The starting design is a nanobody modeled against a Fido domain-containing protein from Mycoplasmopsis.

Target sequence: MNFIKMKRKLMKLNKHLSKLKLKEIIVILSHSSNALEGNSFTLNETRNLFEGNTNNLESKKQSEIIEMNNYKNSIDFIFNNFEKLAINNKTITNLHKIIMYQLLSNNGEFRKHNVRIANSNVLPYDWSVIEYKLNNLNDWYYKTLINCNNDKDKENLIYEYHAKFEKIHPFSDGNGRTGRAIVLLQQFQNNLKFKYIDIKDKKFYIDALEEYQLSGDVNDLNNVFK

Starting nanobody: QVQLVESGGGLVQAGGSLRLSCAASGSISTFYIGGWYRQAPGKQRELVAAIAINGATKYADSVKGRFTISRDNAKNTVYLQMNSLKPGDTAVYYCNLRRGGFGGGGNYWGQGTQVTVSS

Structure prediction before any mutation:
Amino acid sequence: MNFIKMKRKLMKLNKHLSKLKLKEIIVILSHSSNALEGNSFTLNETRNLFEGNTNNLESKKQSEIIEMNNYKNSIDFIFNNFEKLAINNKTITNLHKIIMYQLLSNNGEFRKHNVRIANSNVLPYDWSVIEYKLNNLNDWYYKTLINCNNDKDKENLIYEYHAKFEKIHPFSDGNGRTGRAIVLLQQFQNNLKFKYIDIKDKKFYIDALEEYQLSGDVNDLNNVFK
Amino acid sequence: QVQLVESGGGLVQAGGSLRLSCAASGSISTFYIGGWYRQAPGKQRELVAAIAINGATKYADSVKGRFTISRDNAKNTVYLQMNSLKPGDTAVYYCNLRRGGFGGGGNYWGQGTQVTVSS
């Protein structure tokens, strides 16, 4: 197999096939990421919503429909822009602005108060250091990425970034969804397989984030992204 | 088809300067990390300098303060300014560009350019 020829063909096809594969990524990730935050949609209900089949959705809260459509829009933004985006504070706030549209009055803005993460012993940083901590995290991400030699190194880095991002917890709400959207952006930028967190593994995921903060071991996070 | 073209190598006396440039031929999107690696005979390829899309840089300890990496995103080009060159800098220098792409992006390498630093 001519590796260079195969690689060129995949690059051309990536732009044309991405819409089809993107539709499935949108359904899976919008469902899983919102379900982790308590949204009641099933995978099939999410698919129906995005296909315009709304007959079975009459019992859903308007806020839950907004959450699903916002997340779809964030994935569309990522797909259309991942080749041009840097992982920086502007990208992070733009993702949050889309994700929390009509759900949070300060969407796209870092919190100016201290918060606690529900169901976690992880204590977020003081709000006054958020911008500094995010700048350092983003610089660390790129400096470490330069030394990554394979997909495993890149996945470890991305999941470690995610744990560090959730420790910073830069927003009043929507930190989990925004953090997982950044994971998708990083997966696209690094040509990695799409992996996500199944709602059935929610407790394992929360425990894995806490374990990272206590020990610096990212192994459980690697196991929960599938 | 993407090909990387290195230029600016050659023979230079110790203490001199060279500027390497690496440009992508063909149509490509913006690269996330660009870098220069070098390989002397009998040695493994080593990182010399790299620059990320956000401007973050990394240098080998042996070149800090003498070499400067920069990038031009509009031209998809990476530059290495090499000052105060030493005979130990003699090597083949390889450009590396890393770009994203769902199923199609990747790691691109140039064919290399010889840098020879004479006493």

The structures here are computed, so every effect on binding is a prediction rather than a measurement. Numbering is sequential along each chain, not by an antibody scheme.

The binder's Ile33 in CDR1 and Ala50, Ala52, Ile53, Asn54, Ala56 and Lys58 in CDR2 lie against a target helix bearing Tyr142, Lys143, Leu145 and Ile146. Binder Tyr32 sits by the target loop containing Phe82 and Glu83. From CDR3, Arg98 and Gly101 hydrogen-bond to the target's backbone, Arg99 forms a salt bridge with target Glu83, and Phe102 rests on target Asn14.

## Round 1: I53Y

What happens when tyrosine replaces Ile53 in the binder's CDR2?

I53Y is predicted to diminish binding sharply. Isoleucine nestles against target Ala86 and Tyr142, whereas the variant cannot be placed reliably on the target. The ring may be too large for that space, though there are no dependable new contacts to confirm it. The starting design remains the running best.

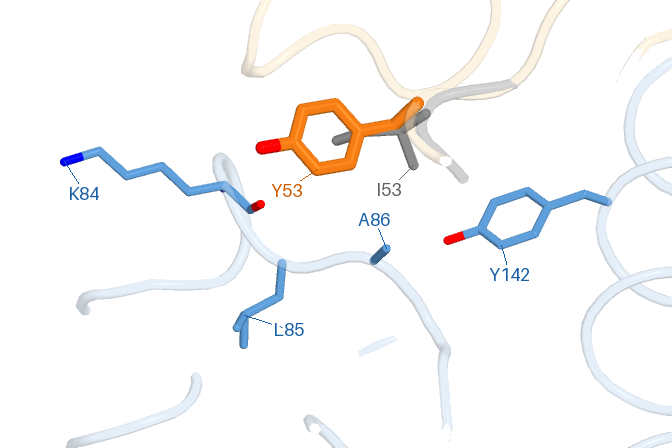
I53Y laid onto the earlier pose, with the old side chain gray, the new one orange and target residues, including Ala86 and Tyr142, blue. These views use one predicted model apiece and draw its polar contacts as dashes; the text follows the consensus of the predictions, so the two can differ.

## Round 2: Y32I

How does the binder respond to isoleucine in place of CDR1's Tyr32?

Predicted affinity is much higher, and Y32I joins the running best. Tyrosine hydrogen-bonds to the backbone of target Phe82 and touches Glu83 and Gln189; isoleucine keeps only Gln189. The gains appear in CDR3: Arg98 hydrogen-bonds to the backbone of target Cys148, the Arg99 backbone bonds to target Asn191, and Phe102 meets target Leu22. The smaller side chain plausibly lets that loop settle more closely.

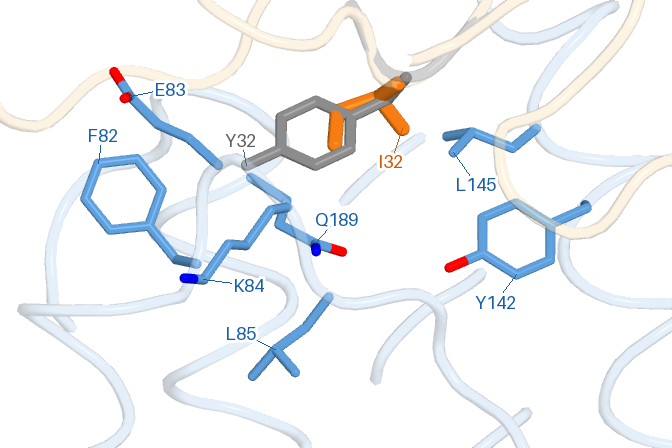
Y32I among target residues including Phe82, Glu83 and Gln189.

## Round 3: G101L

What follows when Gly101 in CDR3 acquires a leucine side chain?

G101L lowers predicted affinity and is set aside. Glycine's backbone hydrogen-bonds to target Asn191 and to the backbone of Phe188. Leucine touches target Leu13, Asn14 and Asn191 but loses those bonds. Binder Arg99 also loses its bond to Asn191, and Phe102 leaves target Ser18 and Lys21, suggesting that the bulk displaces the loop.

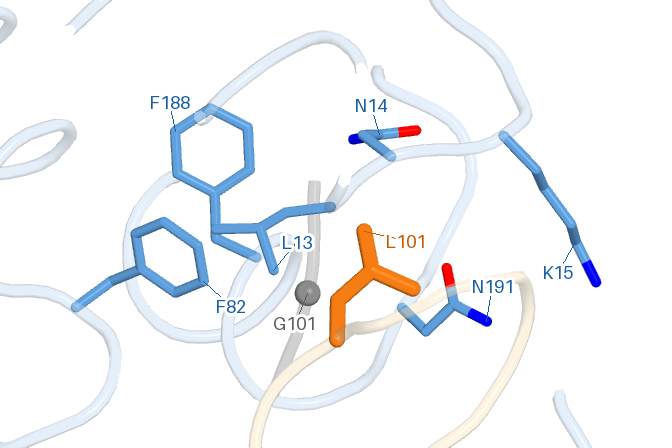
G101L near target Leu13, Asn14, Phe188 and Asn191.

## Round 4: I33Y

How does tyrosine compare with isoleucine at position 33 of CDR1?

With I33Y, predicted affinity falls far below that of the running best, so isoleucine stays. Ile33 makes hydrophobic contact with target Leu145 and Ile146, while the variant has no trustworthy bound arrangement. A long ring with a polar tip may fit this patch poorly.

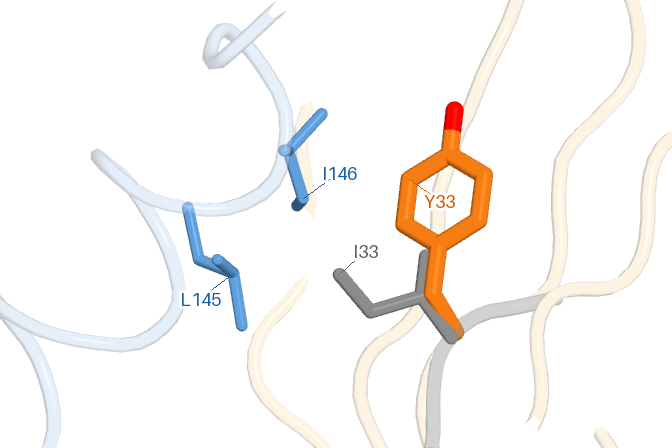
I33Y beside target Leu145 and Ile146.

## Round 5: T30S/R99T

What comes of pairing serine at CDR1 position 30 with threonine at CDR3 position 99?

T30S/R99T is predicted to boost binding, and both mutations carry forward. Thr30 only grazes target Glu83 and Lys84, whereas Ser30 rests against Lys84. Thr99 gives up arginine's salt bridge with Glu83 but keeps the backbone hydrogen bond to target Asn191. Binder Ser29 now hydrogen-bonds to Glu83, perhaps compensating. Because the mutations arrive together, neither can be credited alone.

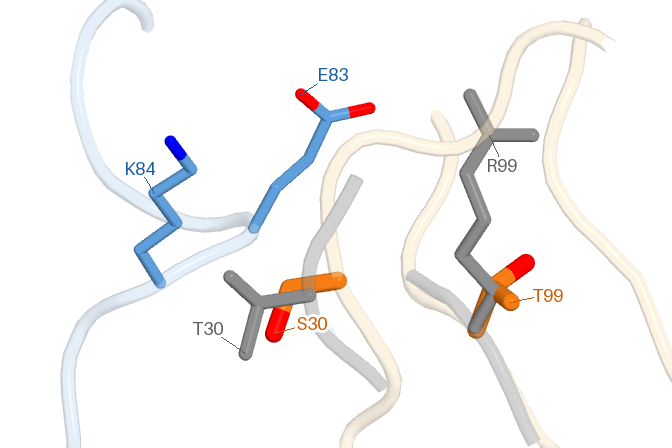
T30S/R99T with target Glu83 and Lys84.

## Round 6: I33Q

What does glutamine do in place of the binder's Ile33?

A large drop in affinity is predicted for I33Q, and the running best stands. Glutamine still touches target Ile146 but loses Leu145, and binder Arg98 loses its hydrogen bond to the Leu145 backbone. A polar amide probably covers these hydrophobic side chains less well than isoleucine does.

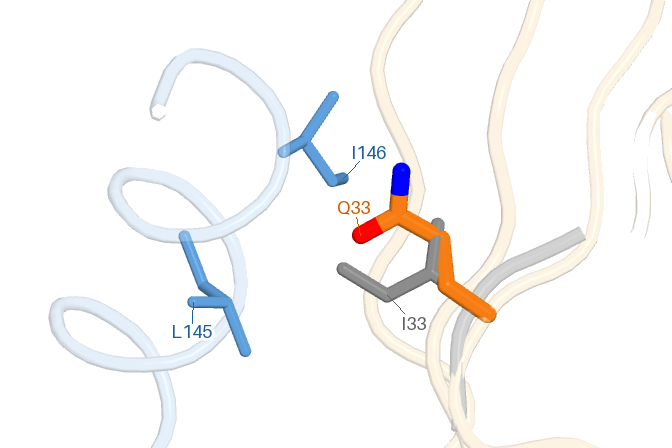
I33Q next to target Leu145 and Ile146.

## Round 7: A50Y

What is the effect of enlarging CDR2's Ala50 to tyrosine?

A50Y is expected to diminish binding greatly and is dropped. Both residues contact target Ile146, and the variant even gains hydrogen bonds, from binder Ser30 to the target's Glu83 backbone and from binder Asn54 to target Asp139. These contacts do not explain the loss, although crowding by the ring is possible.

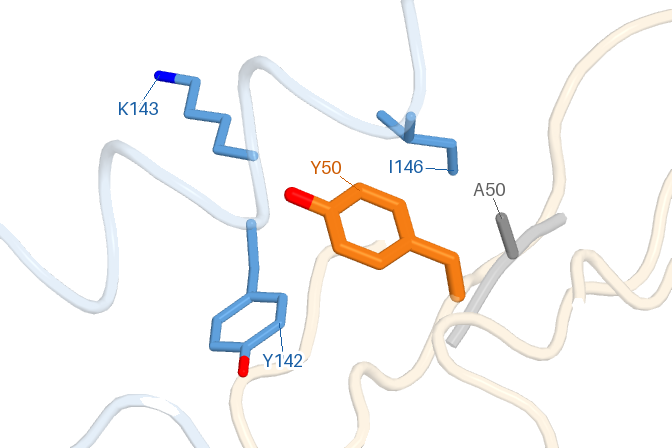
A50Y with target Tyr142, Lys143 and Ile146.

## Round 8: I33F

How does phenylalanine fare at binder position 33?

Predicted affinity is much lower with I33F, so Ile33 is retained. The ring keeps target Leu145 and Ile146 and adds Tyr142, while binder Asn54 gains a hydrogen bond to target Asp139. However, binder Lys58 leaves target Ile146 and Asn147, and Arg98 loses its bond to the target's Leu145 backbone. Taken with tyrosine and glutamine, this suggests that the site needs isoleucine's compact shape as well as its hydrophobicity.

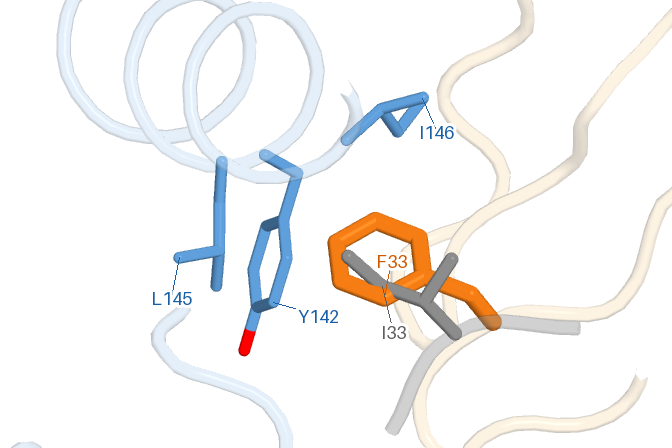
I33F alongside target Tyr142, Leu145 and Ile146.

## Round 9: N54Y

What happens if Asn54 in CDR2 becomes tyrosine?

N54Y is predicted to diminish binding substantially and is not kept. In the running best, Asn54 leans on target Tyr142; tyrosine reaches Ala86 and Asn88 as well. Meanwhile, binder Ser30 trades its contact with target Lys84 for a hydrogen bond to the Glu83 backbone. The ring may nudge the binder out of position, but the contacts offer no clear cause.

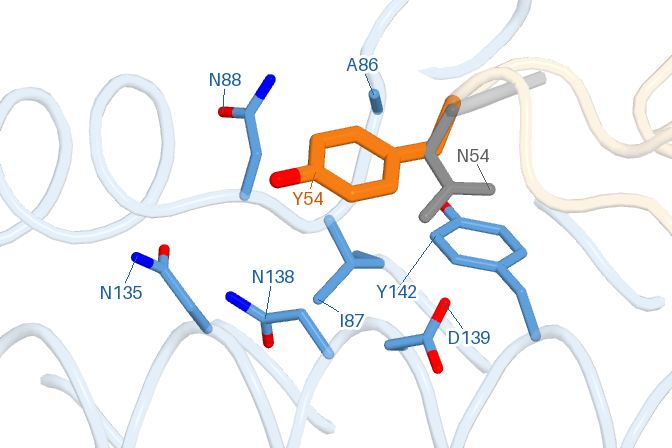
N54Y near target Ala86, Asn88, Asp139 and Tyr142.

## Round 10: G105S

How does serine compare with glycine at CDR3 position 105?

G105S leaves predicted affinity essentially unchanged, and the running best keeps glycine. Either residue only brushes target Asn191, so the added hydroxyl appears to have little to engage.

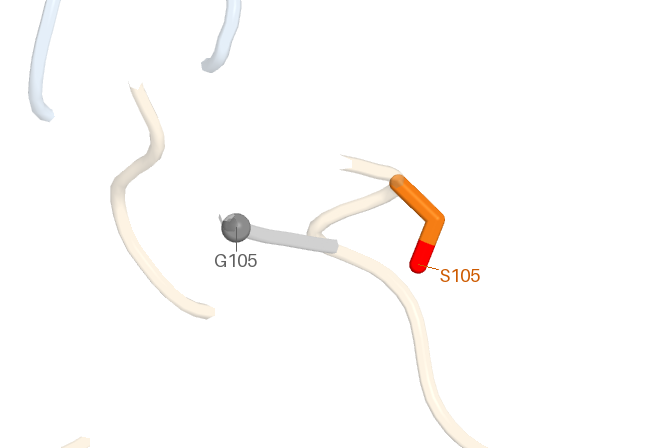
G105S with the old binder laid onto the new pose and no target residue close enough to draw.

## Round 11: A50G

What results from removing the methyl group of binder Ala50?

Predicted affinity is higher with A50G, which enters the running best. Alanine sits against target Ile146, while glycine hardly reaches it, so added contact cannot explain the gain. Given the large predicted loss with tyrosine here, a reasonable inference is that Ile146 is best accommodated when this position leaves it room.

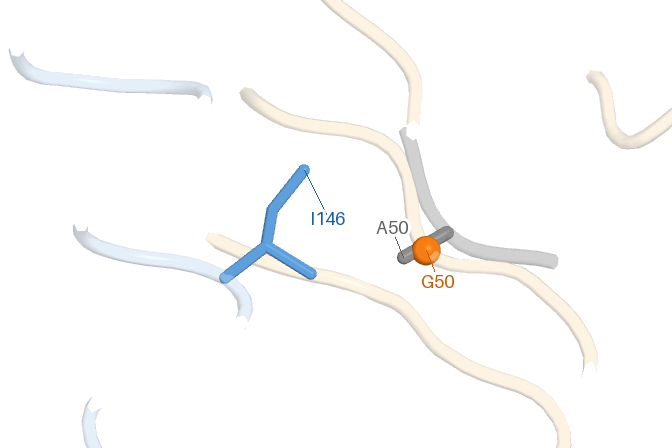
A50G opposite target Ile146.

## Round 12: K58R

What does exchanging CDR2's Lys58 for arginine do?

K58R is predicted to bind about as well as the running best and is not adopted. Arginine preserves lysine's contacts with target Ile146 and Asn147 and adds a hydrogen bond to the backbone of target Lys143. That bond may simply replace one to water, for little net benefit.

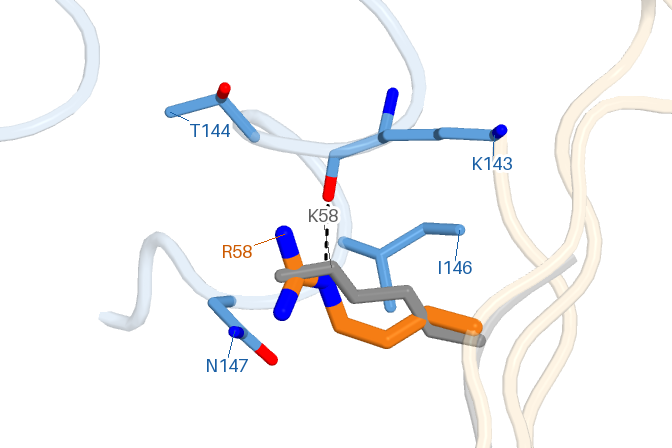
K58R with target Lys143, Thr144, Ile146 and Asn147.

## Round 13: I53L/G106P

How does the binder fare with leucine at CDR2 position 53 and proline at CDR3 position 106?

Together, I53L/G106P lower predicted affinity, and neither is kept. Ile53 touches target Lys84, Ala86 and Tyr142; leucine exchanges Tyr142 for Leu85, and binder Ile32 picks up target Glu83. Position 106 only skims target Asn191 either way. Losing Tyr142 could matter, as could proline's restriction of the backbone, but this round cannot separate them.

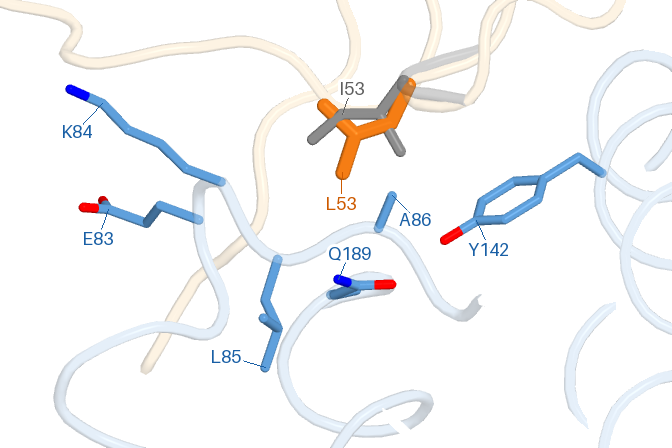
I53L near target Lys84, Leu85, Ala86 and Tyr142.

## Round 14: G101S

What happens with serine in place of the binder's Gly101?

Predicted affinity holds roughly steady with G101S, and glycine stays. Serine preserves the backbone hydrogen bonds to target Phe188 and Asn191 that leucine loses. The position therefore seems to tolerate a small side chain that leaves the backbone in place.

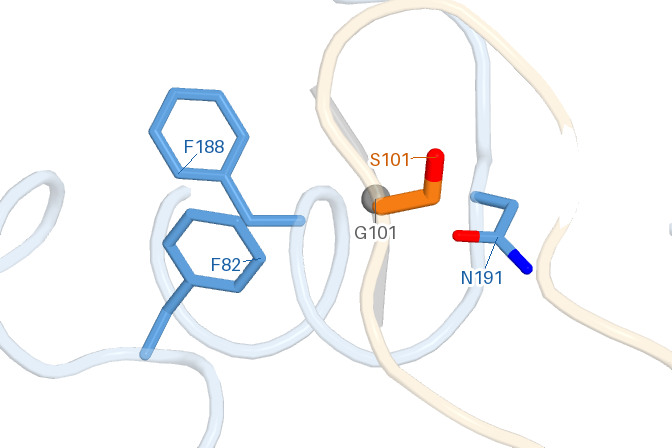
G101S beside target Phe82, Phe188 and Asn191.

## Round 15: K58Y

How does tyrosine compare with lysine at binder position 58?

K58Y makes no appreciable difference to predicted binding, so lysine remains. The ring lies against target Ile146 and Asn147 just as lysine does. Since lysine, arginine and tyrosine perform alike, covering this surface probably matters more than carrying a positive charge.

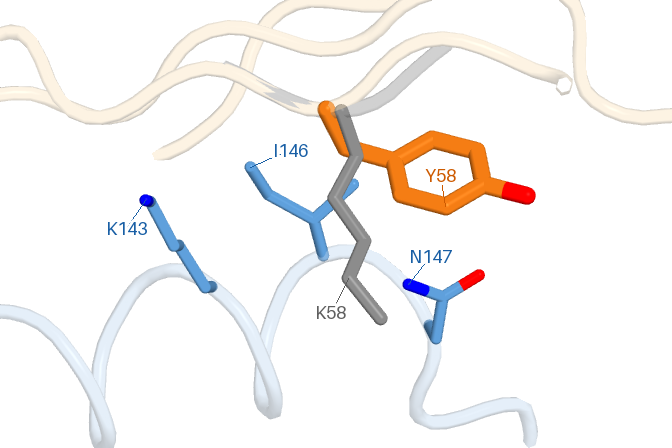
K58Y with target Lys143, Ile146 and Asn147.

## What the target favors

The best design overall carries T30S/Y32I/A50G/R99T. Its predicted affinity is much higher than the starting design's, and its interface is modeled with confidence.

Final nanobody: QVQLVESGGGLVQAGGSLRLSCAASGSISSFIIGGWYRQAPGKQRELVAGIAINGATKYADSVKGRFTISRDNAKNTVYLQMNSLKPGDTAVYYCNLRTGGFGGGGNYWGQGTQVTVSS

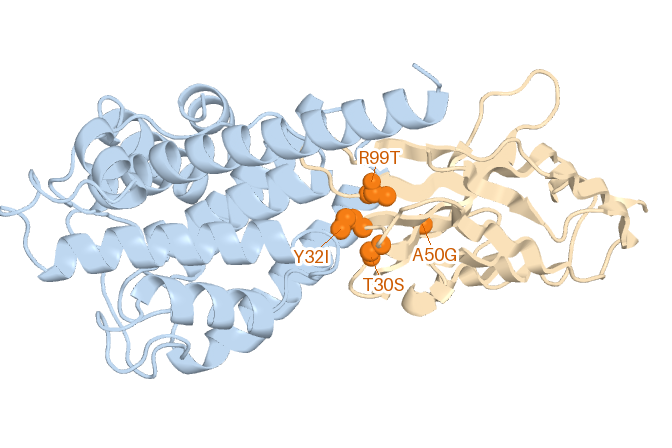
The final complex, with the target pale blue, the binder pale orange and the side chains that differ from the start as orange spheres.

The predictions favor compact residues along the target helix. Binder Ile33 covers target Leu145 and Ile146, glycine at 50 appears to leave Ile146 room, and Ala52, Ile53 and Asn54 gather around target Tyr142. Binder position 58 accepts lysine, arginine or tyrosine. In CDR1, isoleucine is preferred to tyrosine at 32, and Ser29 and Ser30 offer hydrogen bonds to target Glu83, though Ser30's benefit is seen only together with Thr99.

In CDR3, the models favor Arg98 bonding to the backbone of target Leu145 and Cys148, despite the nearby positive charge of target Lys154. Glycine or serine at binder position 101 maintains backbone bonds to target Phe188 and Asn191. Binder Phe102, never varied here, sets its ring among target Leu22, Ile25, Phe79, Phe82 and Phe188.

The predictions argue against aromatic or polar replacements for binder Ile33, tyrosine at 50, 53 or 54, and leucine at 101. They favor a close fit that preserves neighboring contacts over larger side chains that merely touch more of the target.